Shaping a minibinder against an AraC effector-binding domain

A tryptophan on one of the target's helices was the landmark of this binding site. A phenylalanine lay a turn further along, glutamates flanked the pair, and loops bearing both polar and nonpolar side chains ran nearby. The target was an AraC effector-binding domain-containing protein from Paenibacillus, possibly a single domain of it, and the binder was a 78-residue minibinder. All structures and all changes in binding described here were computed, and none was checked by experiment.

Target sequence: MEIRFERWPSWRIAYIRRRGPYGAGNIQTMEALKGWARAHKLLHHSTAILGIAQDNPDITPPEHCRYDAGIILPDADSDEGRLLSKEIPMPWDDHIHQGKLAEGEYLVCKIKHTAEHIEQAWKRIFQAVEHHGYRMDHKPVIERYSEDLVSEGYCELCVPVSG

Starting binder sequence: MTEEEIEKLAKEAIEEVKKLNSQTKQYEIIFKYLKAMDLEERRIFVDKLLENAGDVEELIKFLKYFSFSALLQLMSGN

Co-folded model of the target and the binder:
């Protein structure tokens, strides 16, 4: 299980937010986001899809837990971004919000989406933090997907850090 | 537990954490307290940790995003 360091720029994202217990409802929210993205030709094999747990379910009442299912949008100044603006005029669907994911530094671990691999990934993350002198940053942990990763049974755990 | 009892535990946890230099050991201390609590108690405890954090505020803020069950394995090795 290998840990990578990544520096992310600020990204525009389209996302759906669910409020409620984490679990099957989050899966449905992610499928809804993917359906929207597919309908607008945004979803390719390598497209990054983000699951963002905005709250910690171990200390947050289930009815207050927020989960964002999001997709990174092309830069507004790119050819793809300009085409997107013409093909999906504002306002978007009521459920689809536009936001920004702030720039940041992340430790990234490719994992099988199982409880055992998630626990092992966290152990390796803390070891890397101690070894390299990082600190955990106080913003959401992100699960990153693509169709290529999911077809092999994988996702990426992205943990925010600072030096 | 009452809110007052939870606050006392939070102050004790902060004092223990401040004596340590390792983030892993600092989180291990906090998770031992959380493990003994139910969800309502944990919510109050984390709020009291933040109120009393002082120099370790950044350490405590991360708890708002991090599922402690993922670290139970770190605690079980001791």
């Amino acid at each position: 299980m290998e840990i990578r360091f990544e520096r992310w720029p600020s990204w525009r994202i389209a996302y759906i937010r669910r409020r409620g217990p984490y679990g099957a409802g989050n899966i449905q929210t992610m499928e809804a986001l993917k359906g929207w993205a597919r309908a607008h030709k945004l979803l390719h094999h390598s497209t990054a899809i983000l699951g963002i747990a905005q709250d910690n379910p171990d200390i947050t009442p289930p009815e207050h837990c927020r989960y964002d299912a999001g997709i990174i949008l092309p830069d507004a100044d790119s050819d793809e971004g300009r085409l997107l603006s013409k093909e999906i005029p504002m306002p978007w669907d009521d459920h689809i919000h536009q936001g920004k994911l702030a720039e940041g530094e992340y430790l990234v671990c490719k994992i099988k989406h199982t409880a055992e691999h998630i626990e092992q990934a966290w152990k390796r993350i803390f070891q890397a933090v101690e070894h390299h002198g990082y600190r955990m940053d106080h913003k959401p942990v992100i699960e990153r997907y693509s169709e290529d990763l999911v077809s092999e049974g994988y996702c990426e755990l992205c943990v925010p850090v600072s030096g | 537990m009452t809110e007052e009892e939870i606050e006392k535990l939070a102050k004790e946890a902060i004092e223990e954490v401040k004596k340590l230099n390792s983030q892993t050991k600092q989180y291990e201390i906090i998770f031992k307290y959380l493990k003994a609590m139910d969800l309502e108690e944990r919510r109050i405890f984390v709020d009291k940790l933040l109120e009393n954090a002082g120099d370790v505020e950044e350490l405590i803020k991360f708890l708002k995003y991090f599922s402690f069950s993922a670290l139970l394995q770190l605690m079980s090795g001791n």

In the starting model, the tryptophan, W122, touched binder residues F62, F66 and L71, while its neighbor F126 touched the binder's Y27 and F66. The binder's second helix hydrogen-bonded to target E130, its third lay against target I59, T60 and P61, and its fourth reached the target loop around H138 before giving way to a loop of its own. Each round altered the working design, meaning the best one so far.

Round 1 made the edit L71Y, which was predicted to be advantageous. The leucine, in the binder loop after the fourth helix, had packed against target W122, and the tyrosine kept the same partner. A flat aromatic ring can cover more of a tryptophan than a branched leucine can, which may explain the gain. Y71 was carried forward.

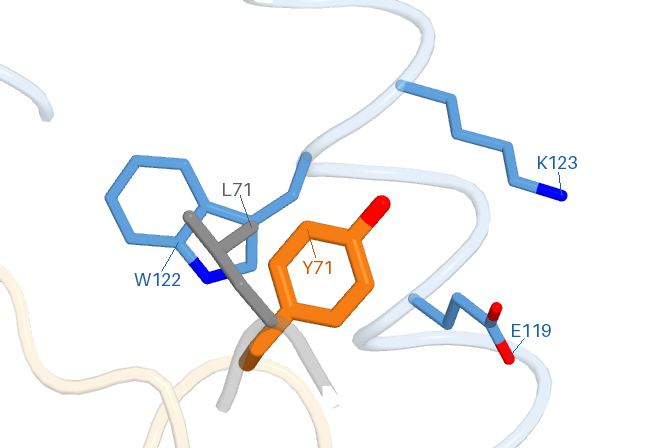
The L71Y edit near target E119, W122 and K123, with the old side chain in gray, the new one in orange and the target's residues in blue. Throughout, dashed lines are the polar contacts of just the one model drawn; the text counts only contacts that most of the models share.

In round 2, R42L had a strongly negative predicted effect. The arginine, on the binder's third helix, had only grazed target D58 and I59, yet with leucine there the complex could no longer be modelled with confidence. Such light contact did not account for so large a loss, although a positive charge near the acidic D58 may have mattered. R42 stayed.

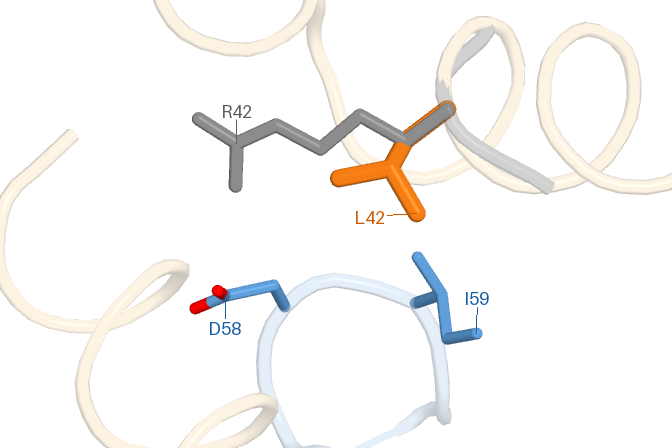
The R42L edit beside target D58 and I59.

Round 3 tried Y65L, and it was predicted to be severely damaging. From the fourth helix, the tyrosine had rested against target Q54, H138, K139 and P140. The leucine variant found no reliable placement on the target, so its contacts could not be compared. Histidine and proline both pack well with aromatic rings, and the shorter leucine probably could not span this surface. The edit was dropped.

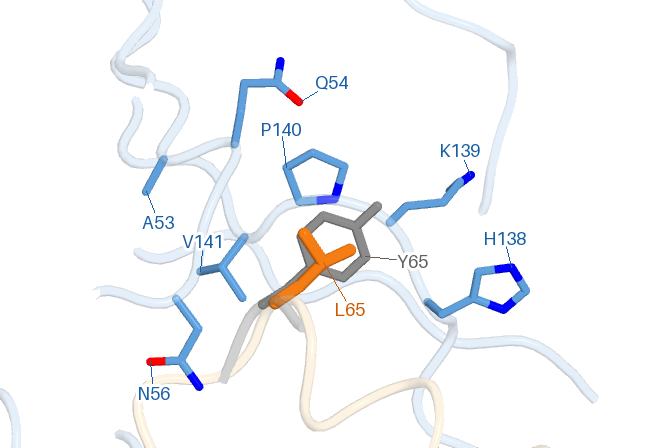
The Y65L edit among target residues including Q54, H138, K139 and P140.

R42K, in round 4, was predicted to be damaging, though less so than leucine at that position. Lysine brushed target D58 and I59 just as arginine had, so the contacts did not separate them. The order of the three residues suggested that positive charge helped, and that arginine's longer reach and broader hydrogen-bonding group added something more. Arginine was retained.

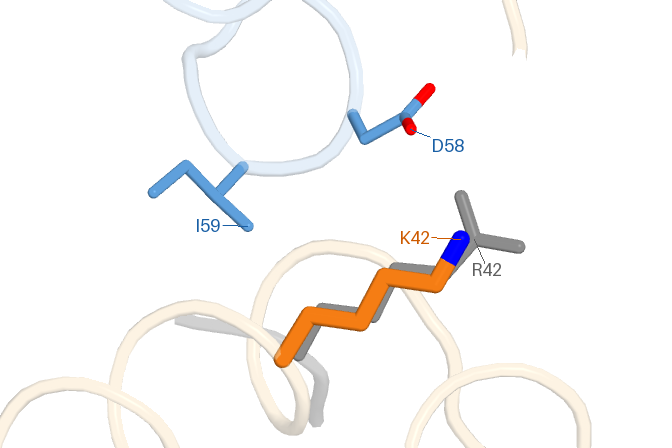
The R42K edit beside target D58 and I59.

The predicted effect of L63W in round 5 was sharply negative. This leucine of the fourth helix had engaged the target through its backbone, which hydrogen-bonded to N56, and the tryptophan variant gave no trustworthy model of the complex. Since the leucine side chain did not pack on the target, the bulky replacement may have disturbed the binder's own fold. It was not kept.

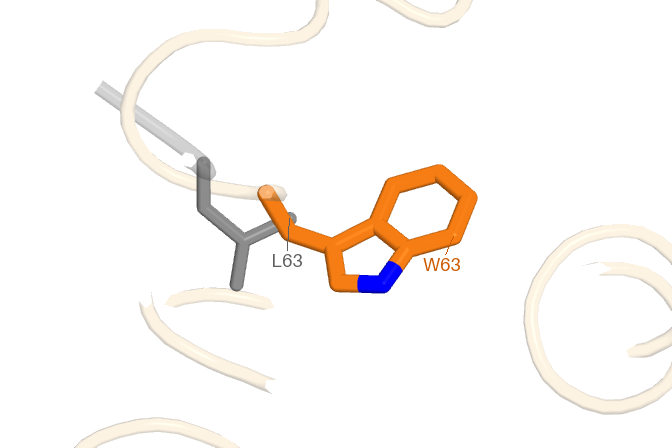
The L63W edit, with no target residue near enough to be drawn.

Round 6 combined F62L and Y71N, a pair predicted to be tolerated, with little net change. On the fourth helix, F62 had packed against target M136 and V141, whereas L62 met M136 and H138. Position 71 left W122 for target Y22 as the binder shifted. The backbone of binder L74 gained a hydrogen bond to target H113, while binder Q23 lost its bond to the Y134 backbone and binder Y65 lost touch with Q54. Gains and losses may have balanced, but neither edit could be judged alone, and the working design stood.

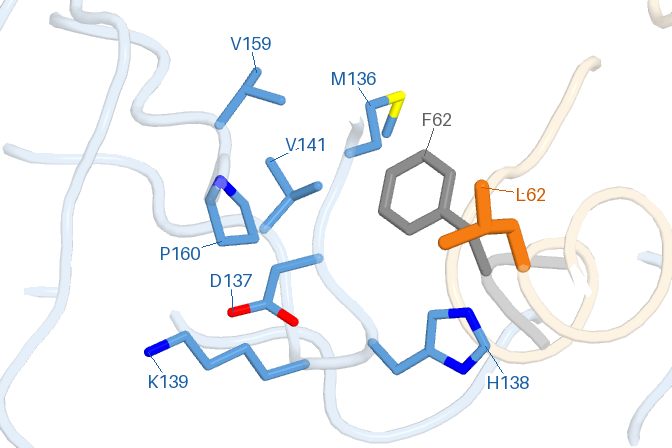
The F62L edit among target residues including M136, H138 and V141.

Round 7 introduced L72K, which was predicted to be highly advantageous. The leucine, in the binder's loop, had lain at the fringe of target A115 and E119. The lysine made no persistent contact, and the backbone of binder T24 lost a hydrogen bond to target E130, so direct contacts did not explain the improvement. Plausibly, a poorly buried hydrophobic group had given way to one that suited water and was drawn toward the negative charge of E119. K72 joined Y71 in the working design.

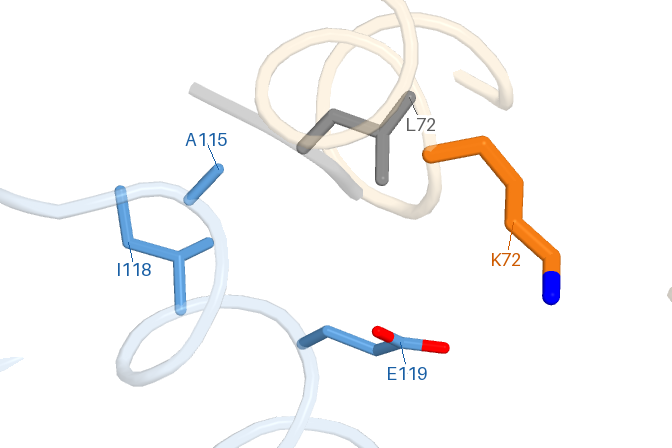
The L72K edit near target A115, I118 and E119.

For S67V in round 8, the predicted effect was strongly negative. The serine, just past the fourth helix, had hydrogen-bonded to target D58. Valine packed against the adjacent P57 instead, and binder F62 lost contact with target P160. With no hydroxyl to offer the aspartate, valine appears to have traded a useful polar interaction for less valuable packing. Serine remained.

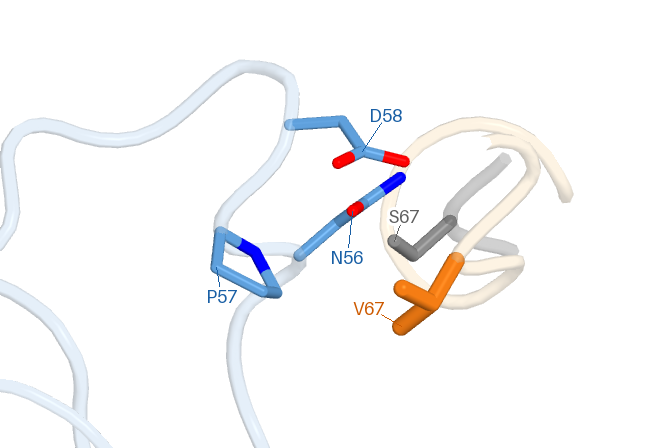
The S67V edit beside target N56, P57 and D58.

Round 9 tested F68H, and this was predicted to be very damaging. In the binder's loop, F68 had both packed against target D58 and bonded to it through the backbone. Histidine preserved the hydrogen bond but not the packing. New contacts, a hydrogen bond from binder S67 to target N56 and packing of binder M75 on target E143, did not make up the difference. The smaller, more polar ring seemed a poorer fit, and it was set aside.

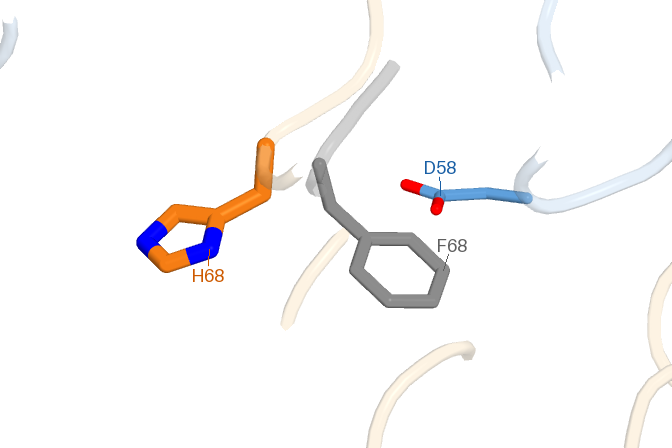
The F68H edit beside target D58.

K64R, the edit of round 10, had a large negative predicted effect. Lysine and arginine at this position on the fourth helix made the same backbone-to-backbone hydrogen bond with target N56. The binder nevertheless moved, and its F68 no longer packed on target D58. The bulkier tip of arginine may have prompted the shift, showing that conserving charge need not conserve an interface. K64 was kept.

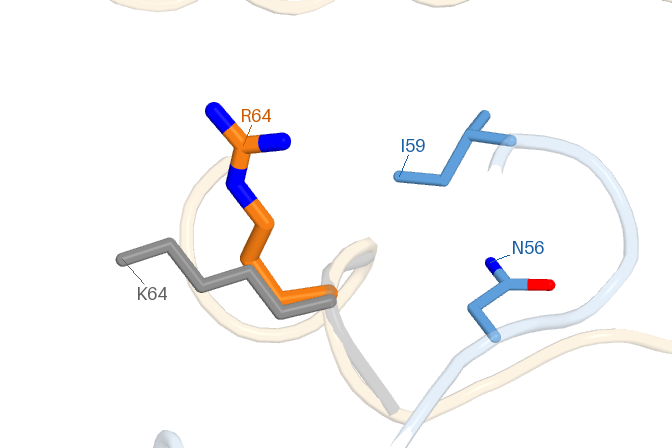
The K64R edit near target N56 and I59.

In round 11, Q23K was predicted to be severely damaging. The glutamine, on the second helix, had packed against target F126 and hydrogen-bonded to the backbone of Y134. With lysine, the binder's position became uncertain. Although the acidic E130 was close, so were the nonpolar F126, V129 and M136, and a charged group may have been costly to bury among them. The edit was discarded.

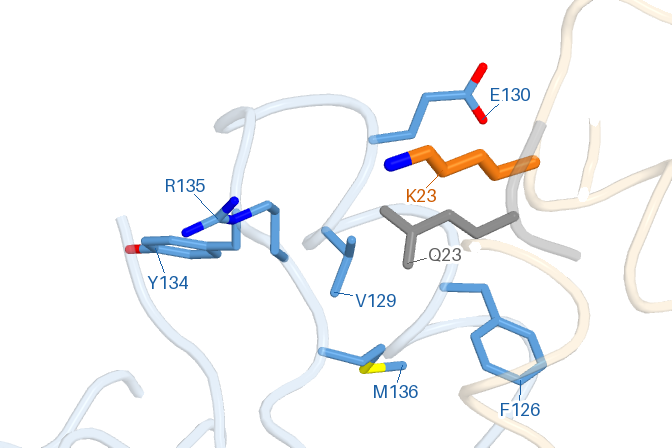
The Q23K edit among target residues including F126, V129, E130, Y134 and M136.

Round 12 brought F68Y, whose predicted effect was negative, though milder than that of histidine. Tyrosine barely reached target D58, giving up both the packing and the backbone bond. Elsewhere, binder Q23 left target F126 and gained a bond to the M136 backbone, binder S67 bonded to N56, and binder A70 packed on P57. Both replacements for F68 were more polar and both lost the packing, which suggested that a plain nonpolar ring sat best here. Phenylalanine stayed.

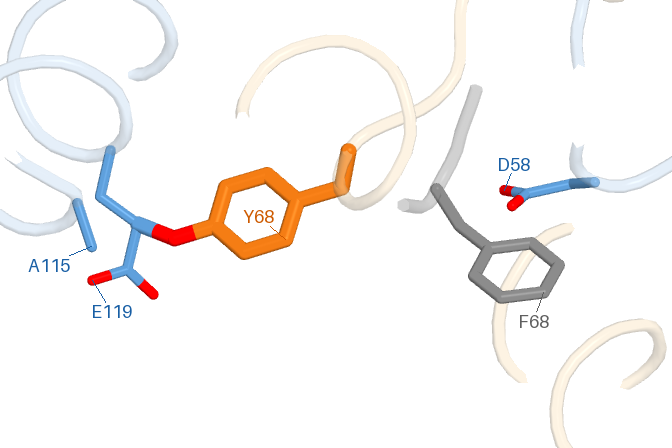
The F68Y edit near target D58, A115 and E119.

Round 13 paired Q23Y with A70S, and together they were predicted to be advantageous. Y23 gave up the glutamine's bond to Y134 but spread across target F126, V129, E130 and M136, with its backbone bonding to E130. In the binder's loop, A70 had only skimmed target I118 and W122, whereas the backbone of S70 hydrogen-bonded to W122.

Around these edits, binder T24 gained packing on K123, binder Y27 reached M136, and binder Y71 formed a backbone-to-backbone bond with E119. Binder S22 lost its bond to E130, and binder F62 its contact with P160. A ring plausibly suited the largely nonpolar patch better than glutamine or lysine, but credit could not be divided between the edits. Both were carried forward.

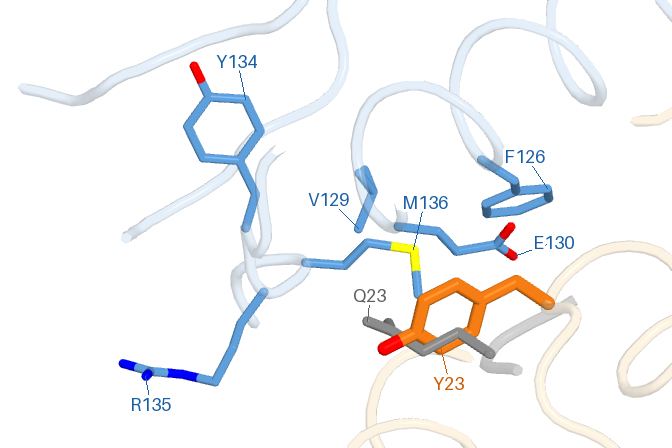
The Q23Y edit among target residues including F126, V129, E130 and M136.

Y65F and Y71L, made together in round 14, were predicted to be tolerated, leaving binding about level. F65 kept the tyrosine's packing on target H138, K139 and P140. L71 still touched target W122 but lost the packing and backbone bond with E119. Set beside round 3, this suggested that the ring at position 65 mattered more than its hydroxyl, although opposing effects of the two edits could have cancelled. Neither was adopted.

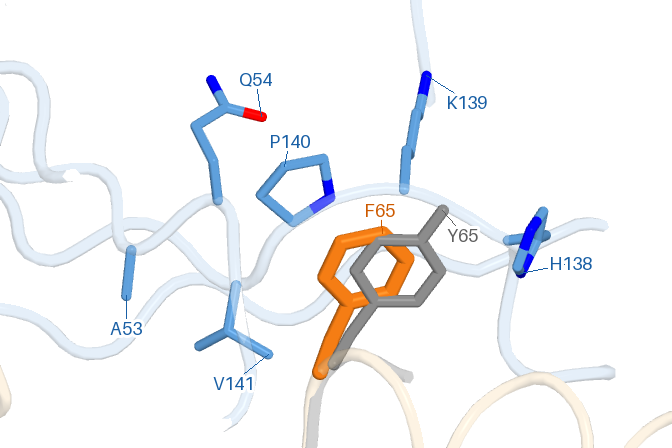
The Y65F edit among target residues including H138, K139 and P140.

Round 15 joined S22K to F68H, with a strongly negative predicted effect. Just before the second helix, S22 had scarcely touched target E130, and the lysine packed against it. H68 again kept the backbone bond to target D58 and lost the packing. Binder T24 gained contact with F126, but the binder's loop loosened: Y71 lost its backbone bond to target E119, L74 its packing on E143, and M75 its packing on Y22. F68H alone had fared about as poorly in round 9, so it was the likelier cause, and the effect of S22K remained unknown. Both were rejected.

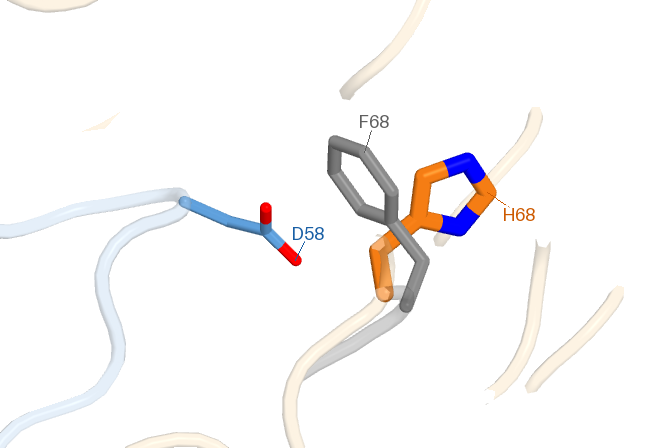
The F68H edit beside target D58.

The best design overall was therefore that of round 13, carrying Q23Y, A70S, L71Y and L72K. It was predicted to bind far better than the starting design, and its interface was modelled with confidence.

Final binder sequence: MTEEEIEKLAKEAIEEVKKLNSYTKQYEIIFKYLKAMDLEERRIFVDKLLENAGDVEELIKFLKYFSFSSYKQLMSGN

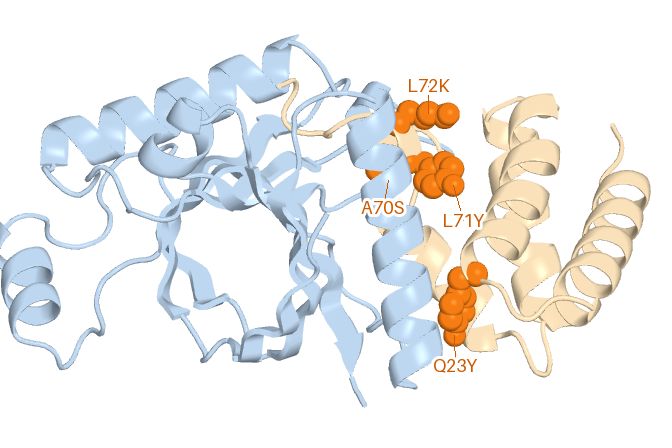
The whole final complex, with the target in pale blue, the binder in pale orange and the side chains that differ from the start as orange spheres.

In this model, binder K72 formed a salt bridge with target E119 and binder R42 hydrogen-bonded to the backbone of target D58, interactions not seen when those positions were edited. Binder S67 now packed against P57 and D58. The binder's tail also contributed, with L74 against target H113, I118, E143 and C155, M75 against Y22, A53 and P57, and S76 hydrogen-bonded to I27, E143 and Y145.

Taken together, the predictions favored aromatic side chains over the target's W122, F126 and M136, supplied by binder Y23, Y27, F62, F66 and Y71, although Y23 was only tested alongside S70 and some paired replacements at 62 and 71 were tolerated. They favored a ring at binder position 65 against target H138 to P140, and lysine at 72 near E119, where binder E28 still presented a like charge. The target loop from N56 to I59 was especially demanding, preferring the binder's R42, L63, K64, S67 and F68 to every replacement tried. The models argued against lysine at binder position 23, leucine at 42 or 65, tryptophan at 63, valine at 67 and a more polar ring at 68, and against assuming that a swap between lysine and arginine would be harmless.